# Shaping a minibinder against an archaeal OB domain-containing protein

The target is an OB domain-containing protein from Archaeoglobi.

Target sequence: MERDERMKEIKEIFGDLIDEETANALARYSQNSQEFTKISEIVPGKVNIRGKVSGIGEPEIGKEIYLSDETGRVRIIVWNKEIYKKAEIGMTVEIYNGYAKEGKKGMEVHVNRYSIVKFLE

Starting minibinder: SNEVYTVTIGFRVPAEGEPVILVAKGPDGKEVKLQPKEAQSQRIIKYALKELKDAPKPDLARIAKIREYLGADVAMVVQQQLGVPNVRVEFEQ

Folding the sequences together gives this model.
């Protein structure tokens, strides 16, 4: 389970310094902080988002895809070619630890080597 | 509303006997200083700061996890003690 894996990580980092109650609280918070921000509510900074691919940028322009949820649509700047190549219209995608910023075309979310992208069926 | 408090974590480690002090910046730009009330938070924040400071050849995966859980505890402390829903944690370069 995802929480059990987080408990193992927390105990590995902190060892005897952390008690069970505190480790549980961190695991729960970290699990809940993977809750997805509604696309319309994205603010600059670290963000987790989930949506369907509603657009794919042309290869020669840049490595961008568009995600939509029930609240809006956001441009995703993908720096990894393998992620860009996997994207297909209609796929559900979860992005963890993306970086949101205001660009010239509005809000955009950057996916870098510290981000996690999951393609769901 | 999407009001966000921001806490910036630097490389300073509190001296022995010195409490951890967090500085949270509200959406209006005003700063609030707070001390984690839980002794457990004081302990693990100090430890994490030492680990981040003293990693001369970092294992990037371990560093990322330390940052994740340090950030989580800091955000949780700020959310609980200030009663605010959204906290962003940033790390100094």
């Amino acid at each position: 389970m995802e929480r059990d894996e987080r408990m193992k990580e927390i105990k590995e980092i902190f060892g005897d310094l952390i008690d069970e109650e505190t480790a549980n609280a961190l695991a729960r918070y970290s699990q809940n902080s993977q809750e997805f921000t509604k696309i319309s509510e994205i603010v600059p900074g670290k963000v987790n988002i989930r949506g369907k691919v509603s657009g794919i940028g042309e290869p020669e322009i840049g490595k961008e895809i568009y995600l939509s949820d029930e609240t809006g649509r956001v441009r995703i700047i993908v720096w990894n070619k393998e992620i860009y190549k996997k994207a297909e219209i209609g796929m559900t995608v979860e992005i963890y630890n993306g970086y949101a910023k205001e660009g010239k075309k509005g809000m955009e979310v950057h996916v870098n080597r510290y981000s996690i992208v999951k393609f769901l069926e | 509303s999407n009001e966000v408090y921001t806490v910036t974590i630097g490389f300073r480690v509190p001296a022995e006997g010195e409490p951890v002090i967090l500085v949270a910046k509200g959406p209006d730009g005003k700063e609030v200083k707070l001390q984690p009330k839980e002794a457990q938070s004081q302990r693990i924040i100090k430890y994490a700061l030492k680990e981040l400071k003293d990693a001369p050849k970092p294992d990037l995966a371990r560093i990322a996890k330390i940052r994740e859980y340090l950030g989580a505890d800091v955000a949780m402390v700020v959310q609980q003690q200030l009663g605010v829903p959204n906290v962003r944690v940033e790390f100094e370069q």

All structures and effects on binding are computed estimates, untested by experiment.

## 1. E51K

The binder's E51, in its first helix, makes no lasting contact with the target. Carrying E51K, the minibinder probably binds more strongly, and this becomes the working design. K51 finds no partner either, but the binder resettles, bringing its M76 against target Y114. The lysine's contacts do not explain the gain, though positive charge may suit the target's acidic E9 and E12.

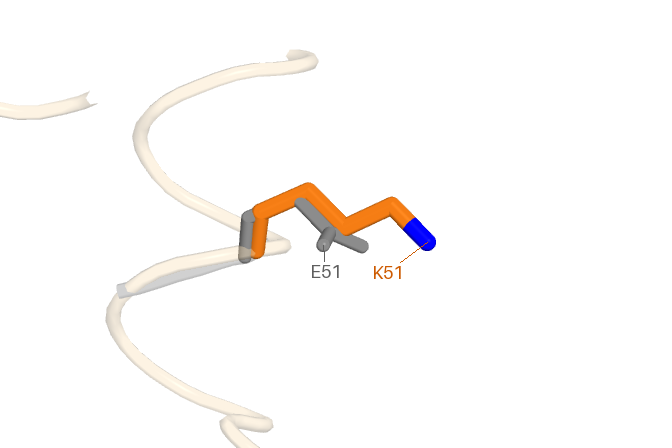
E51K, with the old binder overlaid on the new pose; close-ups show old side chains gray, new ones orange and target residues blue, though none is near enough here. Here and below, any dashes link polar atoms that lie close in one sampled model; the text follows the consensus of the predictions, so the two can differ.

## 2. Q40R/Y47H

In the first helix, binder Q40 touches target I18 and hydrogen-bonds to D19 and T22, while binder Y47 lies against target F14 and L17. The Q40R/Y47H form is predicted to perform worse than the working design. H47 adds a hydrogen bond to the target's I13 backbone. R40 forms a salt bridge with target D19 but leaves I18 and T22 and approaches R113, where repulsion may offset the new attraction.

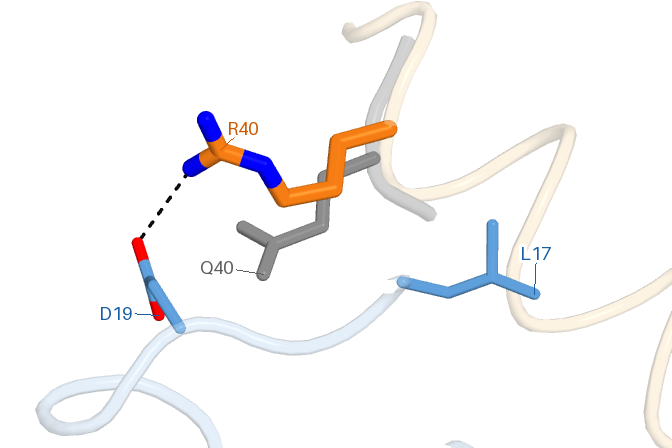
Q40R beside target L17 and D19, with the old binder overlaid on the new pose.

## 3. Q40L/Y69W/D73S/M76A

Besides Q40, this step changes the binder's second helix: Y69 spans target R6, E9, I10, I13 and F14, D73 grazes T22 and L26, and M76 covers A25, L26, Y29 and Y114. Together the mutations severely impair predicted binding, and no reliable complex emerges. Removing hydrogen-bonding groups, enlarging a ring and shortening methionine could each contribute.

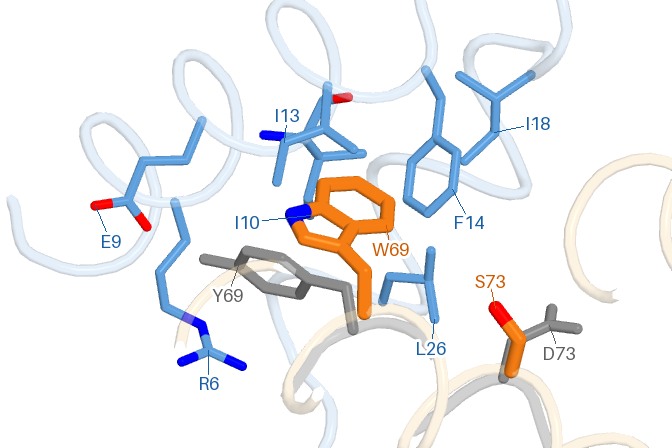
Y69W and D73S overlaid on the earlier pose, near target R6, E9, I10, I13, F14, I18 and L26.

## 4. G83A

Binder G83 lies in the loop after the second helix, brushing target I116 and K118. In terms of binding, G83A presumably makes the binder inferior to the working design. Alanine holds no contact with the target. The loop may need a backbone shape that glycine adopts more easily.

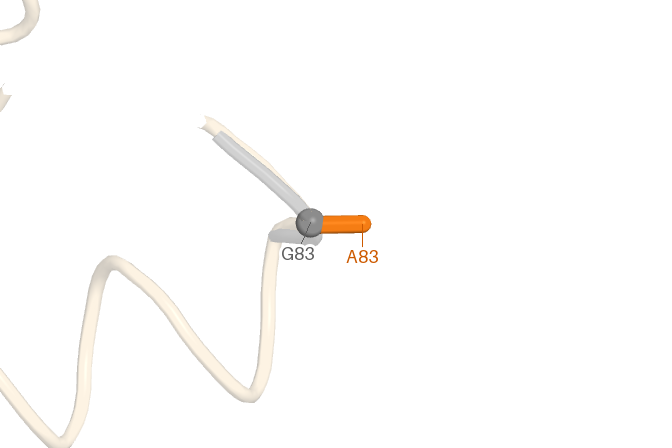
G83A, with the old binder overlaid on the new pose and no target residue close enough to draw.

## 5. E38F/Y47W/R62K/G83T

Binder E38 forms a salt bridge with target R113, and binder Y47 meets target F14 and L17. The binder's R62 skims target E12 and I13, and its G83 skims I116 and K118. These mutations push predicted binding sharply downward, leaving the binder's placement uncertain. Losing the salt bridge and the loop glycine are plausible causes, but neither is isolated.

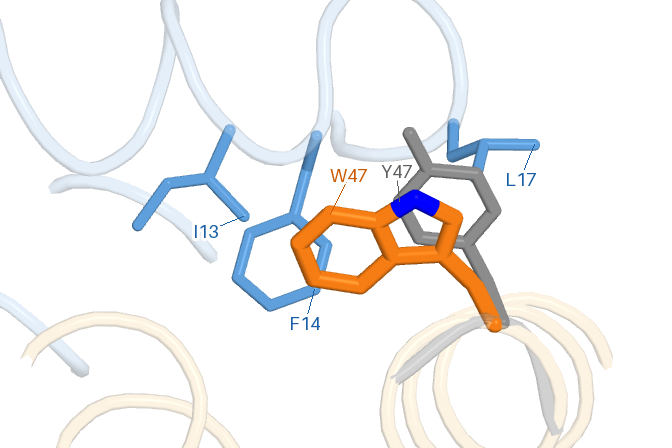
Y47W overlaid on the earlier pose, beside target I13, F14 and L17.

## 6. Y47H/D73F

Binder Y47 rests on target F14 and L17, while binder D73 only just reaches target T22 and L26. With Y47H/D73F, predicted binding goes up, and both mutations enter the working design.

H47 keeps the ring contacts and hydrogen-bonds to the target's I13 backbone. F73 settles against target T22 and L26, where a nonpolar ring likely fits better than a carboxylate, which is costly to strip of water. Y47H also appears in step 2, so its partner mutation matters, but neither is tested alone.

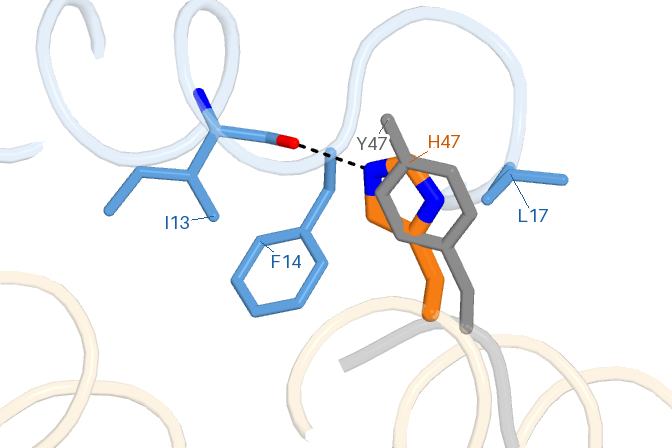
Y47H beside target I13, F14 and L17.

## 7. R43K/K65L/A75F/V84A

The binder's R43 touches target L17, its K65 forms a salt bridge with E9, its A75 meets Y29, and its V84 grazes I116. Carrying these mutations, it probably binds no differently, and the working design stands. L65 trades the salt bridge for nonpolar contact with target E9 and I13, and F75 extends to target I116 and K118. As the binder moves, its Q40 loses hydrogen bonds to target D19 and T22. Gains and losses may cancel.

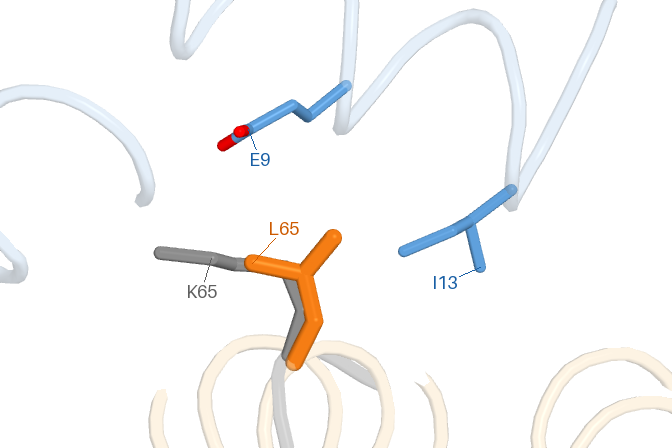
K65L beside target E9 and I13, with the old binder overlaid on the new pose.

## 8. T8I

Binder T8 sits in the first strand, without a regular partner on the target. The T8I form is expected to perform on a par with the working design and is set aside. Isoleucine also stays clear of the target, so its extra nonpolar surface apparently adds nothing.

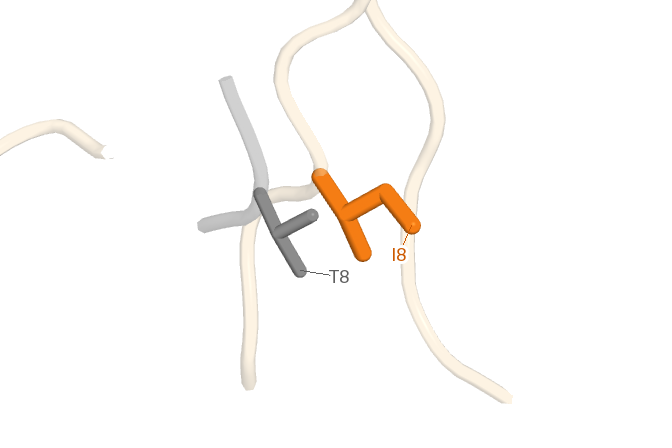
T8I, with no target residue near enough to draw.

## 9. R43E

Binder R43, in the first helix, leans against target L17. R43E does not appreciably move predicted binding and is not kept. Glutamate only brushes L17, as lysine does in step 7. Tolerance of a charge reversal suggests that this position contributes little.

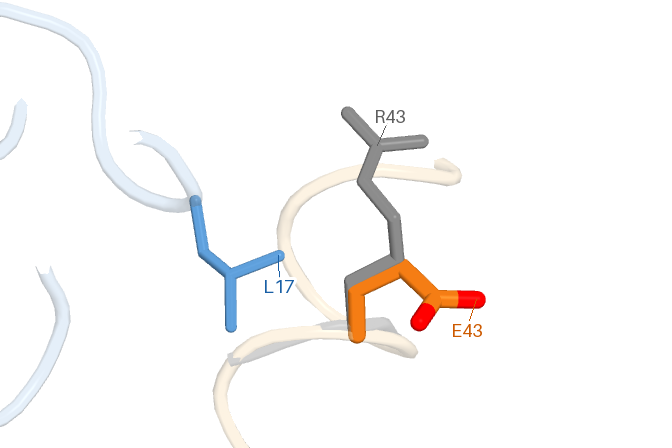
R43E beside target L17.

## 10. I44L/K51R/I66S/A75M

Binder I44 contacts target F14 and I18, binder K51 and I66 both touch target I13, and binder A75 meets target Y29. These mutations presumably make the binder superior in affinity, and all four join the working design.

L44 adds target L17 to its contacts, and R51 hydrogen-bonds to the target's E12 backbone. S66 and M75 keep their predecessors' partners. The binder repositions: its Q40 releases target D19 and T22, while its M76 reaches target I116 and its Q79 engages target I83 and the V117 backbone. The broader fit may explain the gain, which cannot be assigned to one mutation.

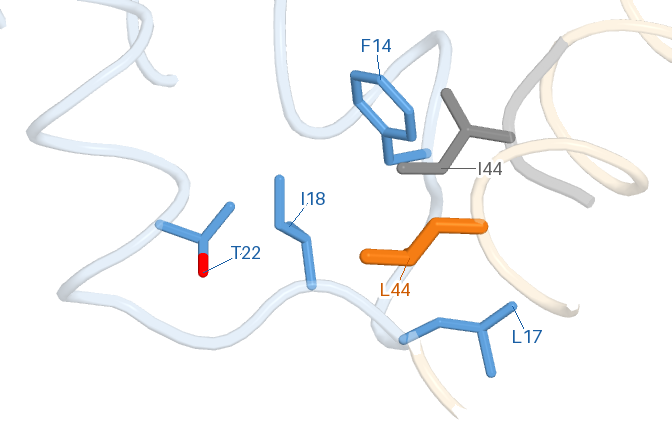
I44L among target F14, L17, I18 and T22.

## 11. S1D/E3S/A48S/K65Q

At the binder's N terminus, S1 is free of the target and E3 grazes target K86. Binder A48 rests on target F14, and binder K65 on target E9. The mutations drive predicted binding steeply downward. S48 scarcely meets F14, Q65 moves to target I13, and the displaced binder loses its F73 contact with target L26. Placing a hydroxyl beside a nonpolar ring and removing positive charge near E9 may both cost something.

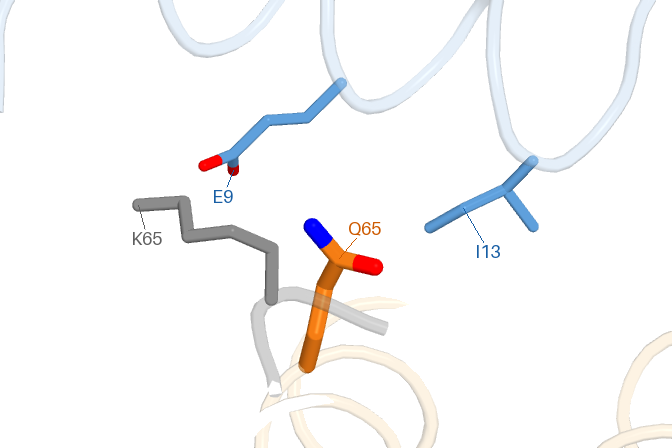
K65Q beside target E9 and I13.

## 12. H47F/R51E/Q79F/P85S

The binder's H47, R51 and Q79 hydrogen-bond to the target backbone at I13, E12 and V117, respectively, and its P85 lies against target K86 and F119. With these mutations, modeled binding falls a long way. Those hydrogen bonds disappear, although S85 makes its own to V117. Phenylalanine has no side-chain donor, and E51 returns negative charge near target E12, so lost polar complementarity is a likely cause.

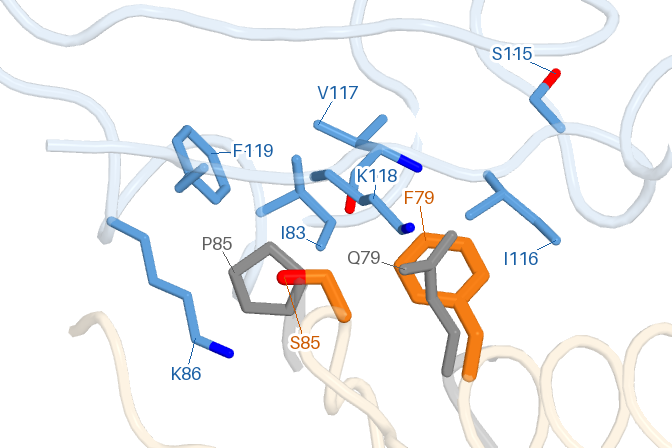
Q79F and P85S near target I83, K86 and S115 through F119.

## 13. Q40M/H47W

Binder Q40 now hydrogen-bonds to the target's L17 backbone, and binder H47 to its I13 backbone. Carrying Q40M/H47W, the binder probably binds about as well as the working design, which is retained. M40 makes nonpolar contact with L17 instead. W47 preserves both the hydrogen bond and the contacts with target F14 and L17, suggesting that its ring NH can stand in for histidine's.

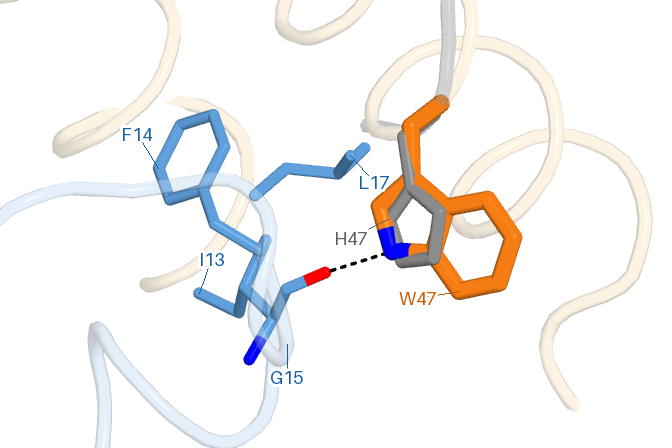
H47W beside target I13, F14, G15 and L17.

## 14. R62N/A72V

In the second helix, binder R62 forms a salt bridge with target E12, and binder A72 sits against target Y29. The R62N/A72V form is predicted to perform far worse than the working design. N62 loses touch with the target. V72 reaches target L26, but the binder shifts, parting its F73 from L26 and its M76 from target I116. The lost charge pair, crowding by valine, or both may be responsible.

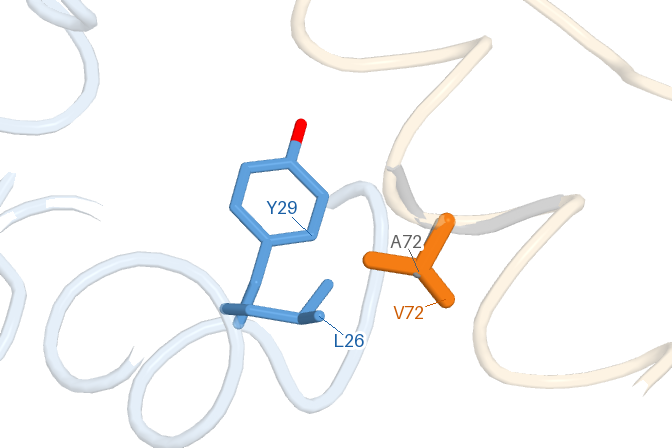
A72V beside target L26 and Y29, with the old binder overlaid on the new pose.

## 15. L44M/E68D/Y69S/Q79R

Binder L44 contacts target F14, L17 and I18, and binder E68 hydrogen-bonds to target S30. The binder's Y69 bonds to target E9 and covers I10, I13 and S30, while its Q79 holds target I83 and V117. The mutations greatly impair predicted binding. M44 keeps its partners, but D68 loses contact, S69 retains only I10, and R79 moves to target Y29. The shorter side chains probably leave gaps along the second helix.

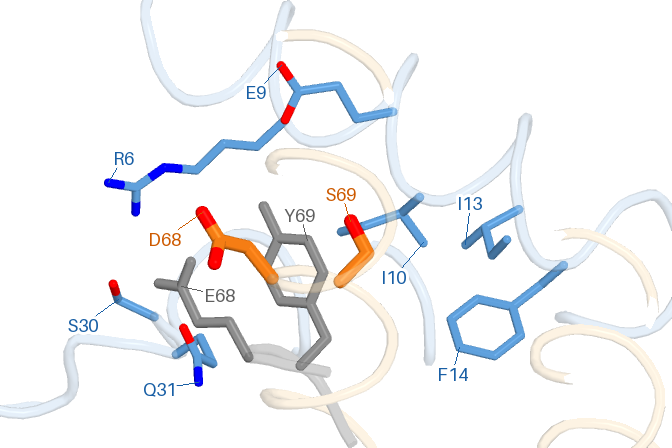
Y69S and E68D near target R6, E9, I10, I13, F14, S30 and Q31.

## 16. G83F

The backbone of binder G83 now hydrogen-bonds to target K86. In terms of binding, G83F presumably leaves the binder far inferior to the working design. F83 touches target N80 and E82, but the K86 bond is gone, and binder Q79 loses its contacts with target I83 and V117. As with alanine, a side chain here may distort the loop.

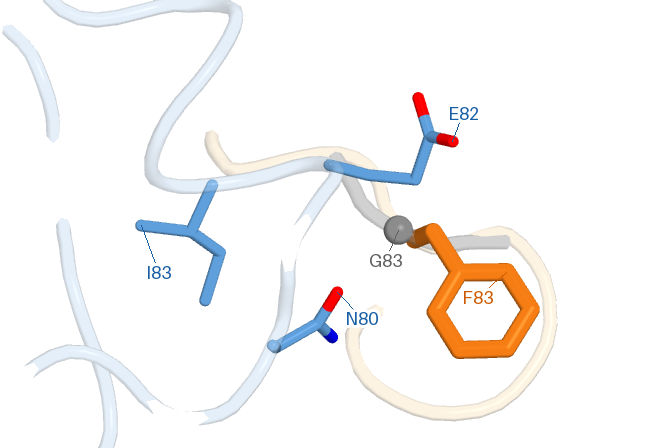
G83F beside target N80, E82 and I83.

## What the predictions favor

The best design is that of step 10, predicted to bind far better than the starting minibinder. It carries I44L/Y47H/E51R/I66S/D73F/A75M.

Final sequence: SNEVYTVTIGFRVPAEGEPVILVAKGPDGKEVKLQPKEAQSQRLIKHALKRLKDAPKPDLARIAKSREYLGAFVMMVVQQQLGVPNVRVEFEQ

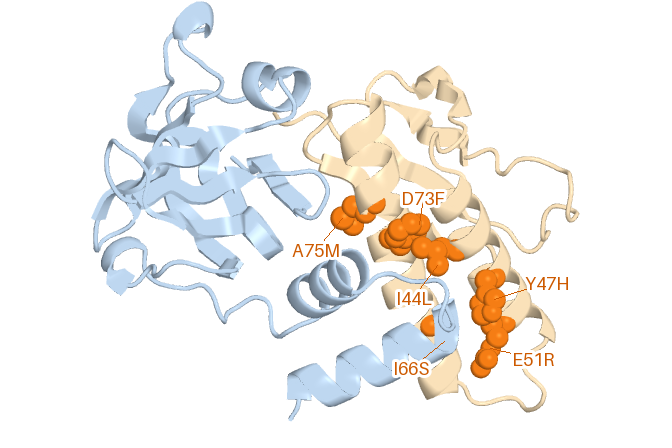
The final complex, with the target pale blue, the binder pale orange and side chains changed from the start as orange spheres.

The predictions favor two helices covering the target's nonpolar surface. On the first, aliphatic L44 and small A48 meet target F14, while position 47 suits a ring that can donate a hydrogen bond to the target's I13 backbone. On the second, Y69 covers target I10 and I13, F73 meets T22 and L26, A72 and M75 face Y29, and M76 reaches A25, Y114 and I116.

Polar partners surround this core: binder R51 and R62 at target E12, binder E38 at target R113, binder E68 at target S30, and binder Q79 at the target's V117 backbone. Most of these preferences are inferred from grouped mutations. Binder positions 8 and 43 appear tolerant.

The clearest changes to avoid, each tested alone, are replacing binder G83 and keeping glutamate at binder position 51. Combinations that shrink Y69, enlarge A72 or remove the surrounding salt bridges and hydrogen bonds are also generally disfavored in the models.